Client: The target is an OmpA-like domain-containing protein from Cupriavidus.

Target sequence: MKMLTTSRVTSSVLSKAAAVFWLSCASLSGAIACSPVRSLDLTFPVESSALDTAQALRLGSWIADLKSSFPNYERVFIAGHVDESEKGDKRLAHDRADTVRRFLADRGFGIARIHIEELGTSYNKPIAGLPTRSASIDFLPACPHECCGRSTNTAGDRGSPMPDR

Starting minibinder: NYYERILKKLKKKKIKYNEADVYRSLRAKRLLIKMRNEDKLKKTGSYKSAESYYKELKKEFKKKYGVDFDELYDN

Backbone model:
């Protein structure tokens, strides 16, 4: 009923002309939304630094996706977090990050390229979906990849090859 | 809590923010800080890409909200 109004037909014709203008504007360079990092957040049981089966499967699947996407990596950054109600503030945060570090190292990632920190309650509210009992991973692929500029793709450092698994 | 501090500043400025924009900008800023702790990373293409990405996020954040995200992050 509303699809056959004269105003909609006229808008469709004008939209085609506007689409041509949008295509011309879209020829502008700059992938502003191109993120050079891949991120994953893992959750933990209360007062625990052990990954349960579901989280371990999430991490394993994510690593497999990284290996299919990138030939080389630069660094992995892991931050451990705790909820305000948890007792093991810095130690628990460290142990959560270390659990993830050990998981990656067991799968062939180089220890020298894995960095952990304990943020404690720095993300203790799940704003924007960030869990409080968690570890946050930032995987940094080495250039070349789509988010590197052409000149940065020819930069000398190529990181380390992704491990075979 | 970095995220809560930034939200407080945005509320004081009476800025209606999108939480995803704040989270994305914060995470990108934190990445650069961690990379800057290693001198040899500063010369990599990976650092240049992360720096460029954060610069674009700051630019879009200022366009959308009228504030520099670095000022929100710094006390």

Consultant: Every structure and every change in binding here comes from prediction, not measurement.

Client: With the starting design as the reference, what does K48P do?

Consultant: It is predicted to weaken binding sharply. In the binder's fourth helix, K48 rests against target T152, whereas proline only grazes target E74. The pose shifts, and binder L31 and L41 lose their packing on target V37 and E74. Proline lacks the backbone NH that helices rely on, so a distorted helix is a plausible cause.

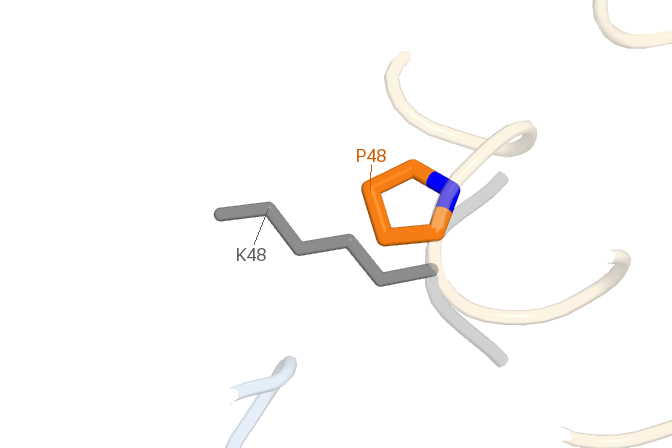
K48P, with the old binder laid onto the new pose and no target residue near enough to draw; close-ups show old side chains in gray, new ones in orange and target residues in blue. Here and below, any dashes link polar atoms that lie close in one sampled model; the description keeps to bonds found in a majority of the models.

Client: What about Y2N together with K34W?

Consultant: Predicted binding is much weaker. Binder Y2, in the first helix, only brushes target S122, and asparagine makes no lasting contact. K34, in the second helix, packs on target F77 and forms a salt bridge with E117. Tryptophan touches both but cannot pair charges. Binder L26 also comes off target Y123. The lost bridge is a suspect, though the mutations are not separated.

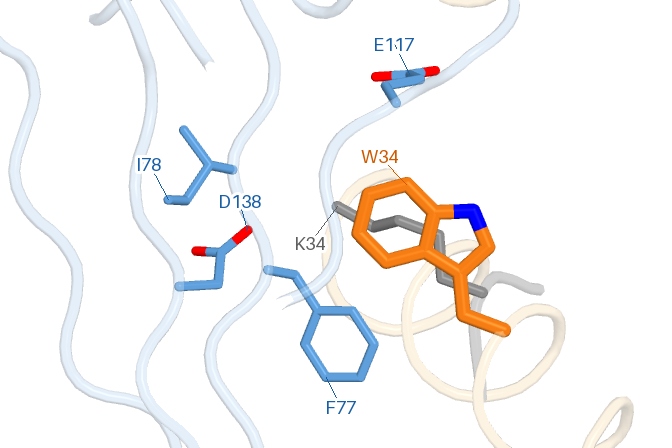
K34W with target F77, I78, E117 and D138.

Client: And N1Q, at the binder's tip?

Consultant: Predicted binding stays about level. N1 hydrogen-bonds to the backbone of target T121 and S122, while glutamine keeps a backbone-to-backbone bond with S122. Binder E19 leaves target I127. The exact fit of asparagine seems dispensable, and the reference stands.

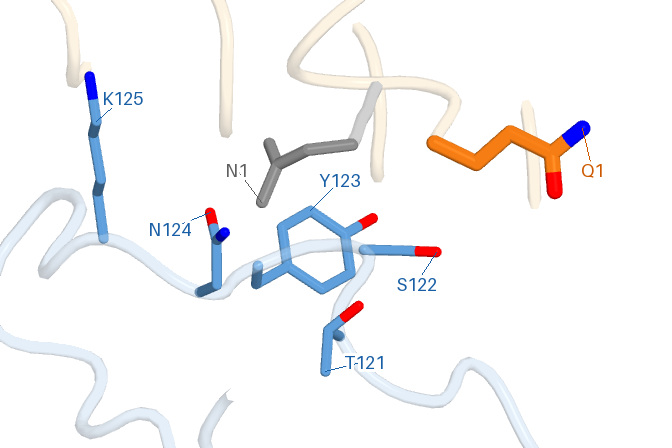
N1Q beside target T121 through K125.

Client: How does K34R compare?

Consultant: It makes little difference to predicted binding, so K34 stays. Arginine still lies against target F77, and its salt bridge goes to target D138 instead of E117. This suggests that a long, positive side chain can work with either acidic neighbor.

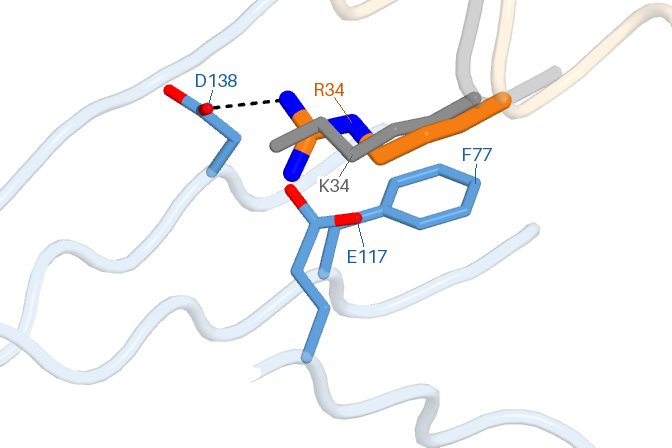
K34R with target F77, E117 and D138.

Client: Suppose N1Y is combined with K34M?

Consultant: That mutant is predicted to weaken binding. Tyrosine bonds to target T121 and S122 through its backbone. Methionine preserves the packing on target F77 but has no charge for E117. Binder Y3 and E19 also lose target I127, and Y23 loses target L130. A need for positive charge at 34 would fit, but N1Y may contribute.

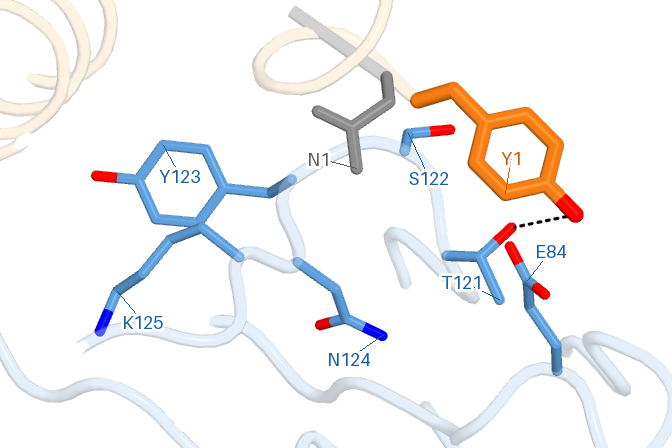
N1Y with target E84 and T121 through K125.

Client: What happens with Y2D alone?

Consultant: Binding is predicted to be essentially unchanged, and the mutation is not kept. A faint touch on target S122 disappears, and aspartate finds no steady partner. That tyrosine appears expendable, which hints that K34W was the costlier partner of Y2N.

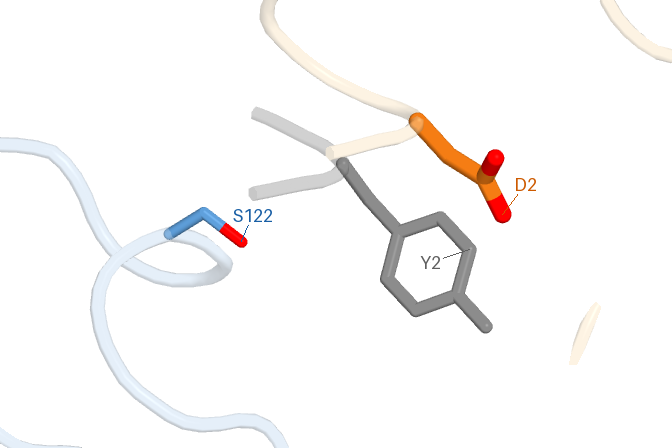
Y2D near target S122.

Client: How about L26Y with L41Y?

Consultant: Together they are predicted to weaken binding greatly. L26, in the binder's second helix, packs on target Y123, and L41, in the third, on target E74 and R75. Tyrosine hardly reaches Y123 from 26 and holds no contact at 41. Binder E38 loses its salt bridge to R75 too. The rings may be too bulky, but neither can be blamed individually.

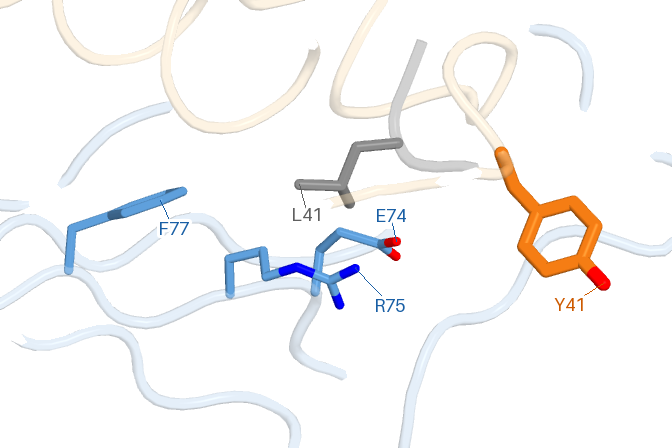
L41Y with target E74, R75 and F77.

Client: What does L31V do in the second helix?

Consultant: It is predicted to strengthen binding, and this mutant becomes the reference. Leucine packs on target V37 and F77. Valine keeps both and adds target D138, although binder E19 slips off target I127. A shorter hydrophobic side chain may let the helix settle more snugly against the target's strands.

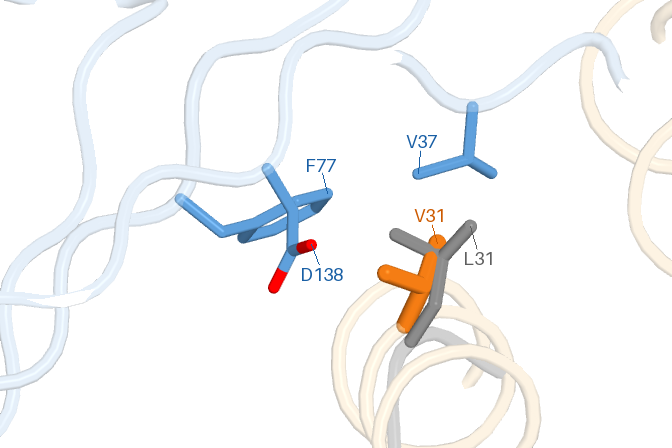
L31V with target V37, F77 and D138.

Client: On that background, what about E38F?

Consultant: The prediction shows no real change in binding, so E38 remains. This binder loop residue trades its salt bridge with target R75 for ring packing on target F77 and H115. Elsewhere, binder K43 gains a hydrogen bond to target T154, while V31 loses target F77 and S46 loses target E74. Gains and losses seem to cancel.

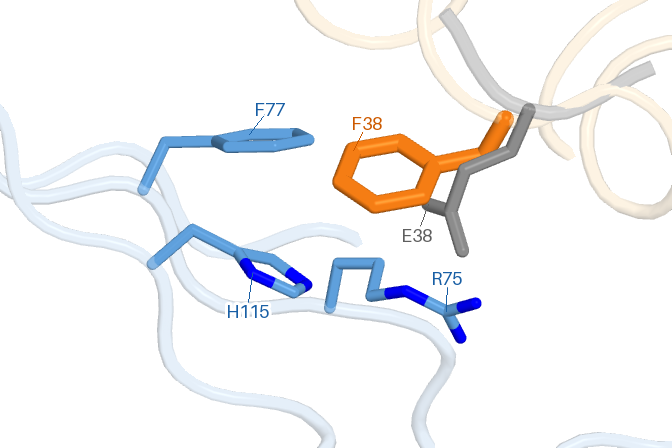
E38F with target R75, F77 and H115.

Client: And A20G paired with A50D?

Consultant: Stronger binding is predicted, and both mutations join L31V in the reference. In the second helix, A20 scarcely touches target I127, and glycine has no stable contact. In the fourth, A50 only skims target P36 and L140, whereas aspartate packs on P36 and hydrogen-bonds to target S35.

Binder E38, S46 and S49 gain hydrogen bonds to target H115, H145 and the C34 backbone, respectively. Some contacts go, including binder V31 with target F77 and S46 with target E74. Aspartate may anchor its helix by accepting a bond from the serine hydroxyl, but its effect cannot be separated from glycine's.

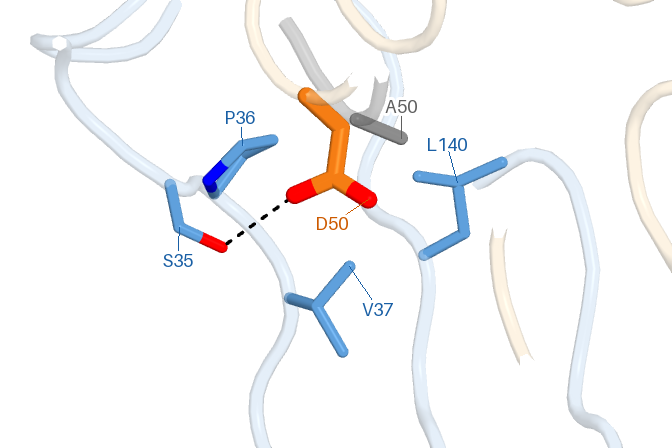
A50D with target S35, P36, V37 and L140.

Client: Further along the fourth helix, what does E56D do?

Consultant: Predicted binding barely moves, and the reference holds. E56 lies against target I32 and A33. The shorter aspartate keeps I32 and hydrogen-bonds to the A33 backbone. Binder Y3 picks up target K125, while N1 loses its bond to target T121. Either acid seems acceptable here.

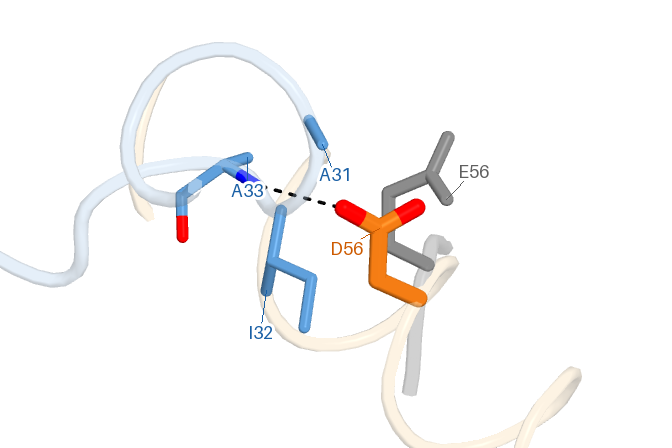
E56D with target A31, I32 and A33.

Client: What about E4K, in the first helix?

Consultant: It is predicted to weaken binding severely, leaving no reliable pose. In the reference, binder E4 sits near the like-charged target E84, so lysine might look attractive, and that contact does not explain the result. In the starting design, however, E4 forms a salt bridge with target K125, which a lysine could repel. That explanation is tentative.

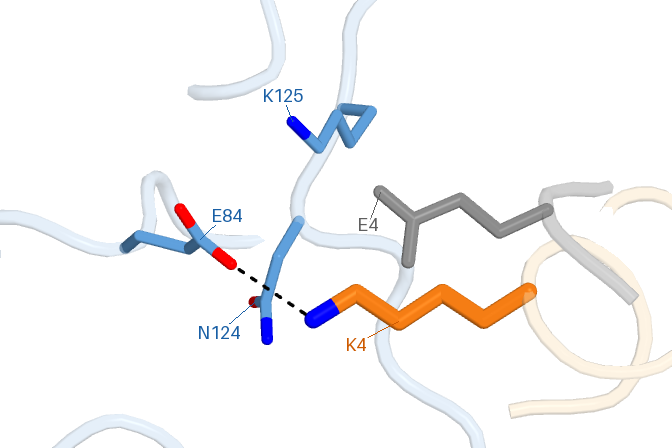
E4K with target E84, N124 and K125.

Client: How does L41M fare?

Consultant: Weaker binding is predicted. Methionine packs on target E74 and R75 just as leucine does, so the contacts offer no explanation. Leucine's compact, branched shape may fit better than either a flexible chain or the earlier tyrosine ring.

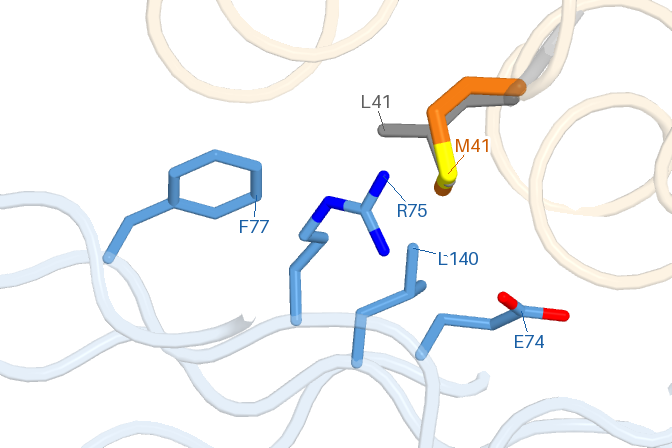
L41M with target E74, R75, F77 and L140.

Client: And Y3H with S46R?

Consultant: The pair is predicted to weaken binding drastically, and the binder cannot be placed with confidence. In the reference, Y3 packs on target I127. S46, in the fourth helix, nestles against target L140 and hydrogen-bonds to H145 and the P141 backbone. Arginine could crowd that site, and histidine offers less hydrophobic surface than tyrosine, so either might be responsible.

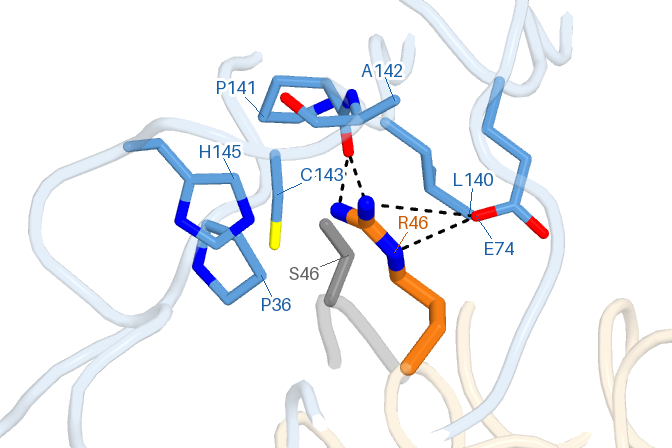
S46R with target P36, E74, L140 through C143, and H145.

Client: What does Y23F do in the second helix?

Consultant: It leaves predicted binding much the same and is not carried forward. Phenylalanine retains the packing on target Y123 and I127 but lacks the hydroxyl that bonds to target D41. That hydrogen bond apparently adds little.

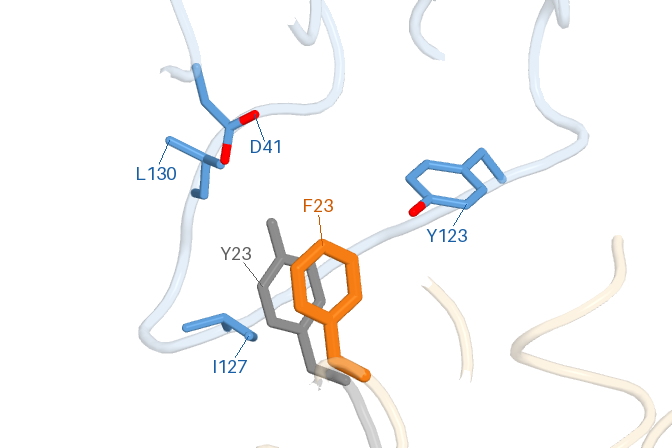
Y23F with target D41, Y123, I127 and L130.

Client: What about K34E?

Consultant: A large loss of binding is predicted, with no trustworthy pose. Lysine packs on target F77 and pairs with E117, whereas glutamate would bring negative charge toward target E117 and D138. Repulsion is the likely reason. This fits the other mutations at 34: arginine is tolerated, while both mutants with an uncharged residue there fare worse.

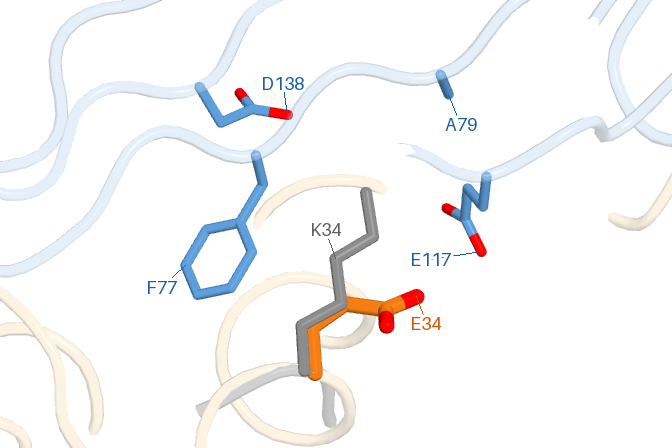
K34E, laid onto the earlier design's pose, with target F77, A79, E117 and D138.

Client: Which design comes out best overall?

Consultant: The one carrying A20G, L31V and A50D. It has a confidently modelled interface and is predicted to bind more strongly than the starting design.

Final sequence: NYYERILKKLKKKKIKYNEGDVYRSLRAKRVLIKMRNEDKLKKTGSYKSDESYYKELKKEFKKKYGVDFDELYDN

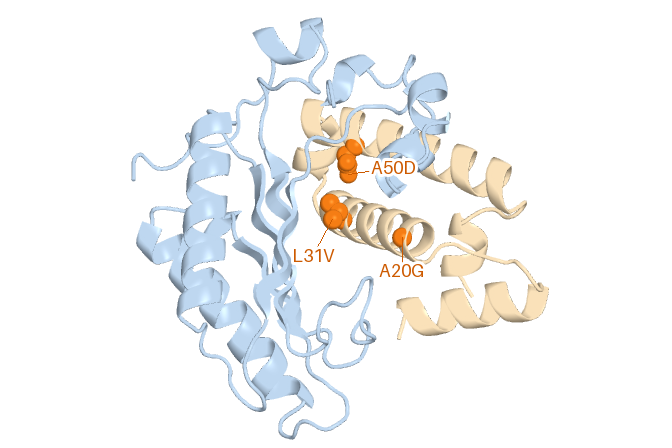
The whole final complex, with the target pale blue, the binder pale orange and side chains that differ from the start as orange spheres.

Client: So what does this target want from a binder?

Consultant: The predictions favor positive side chains along the second helix, facing the target's acidic strand residues. Binder R27 pairs with target D41 and D138, and R30 and K34 with target E117. Of these, only 34 is varied, and it accepts lysine or arginine.

They also favor compact hydrophobic residues: valine at binder 31 against target V37, and leucine at 41 against target E74 and R75. Binder M35 covers target F77 and L140, and either tyrosine or phenylalanine at 23 suits target Y123 and I127. In the fourth helix, small polar residues S46, S49 and D50 supply hydrogen bonds, though the support for D50 comes only together with G20.

Binder positions 1, 2, 38 and 56 show some latitude. The predictions argue against proline at 48, methionine at 41 and charge reversal at 4 or 34. From paired mutations, they also caution against an uncharged residue at 34, histidine at 3, and bulky replacements at 26, 41 or 46.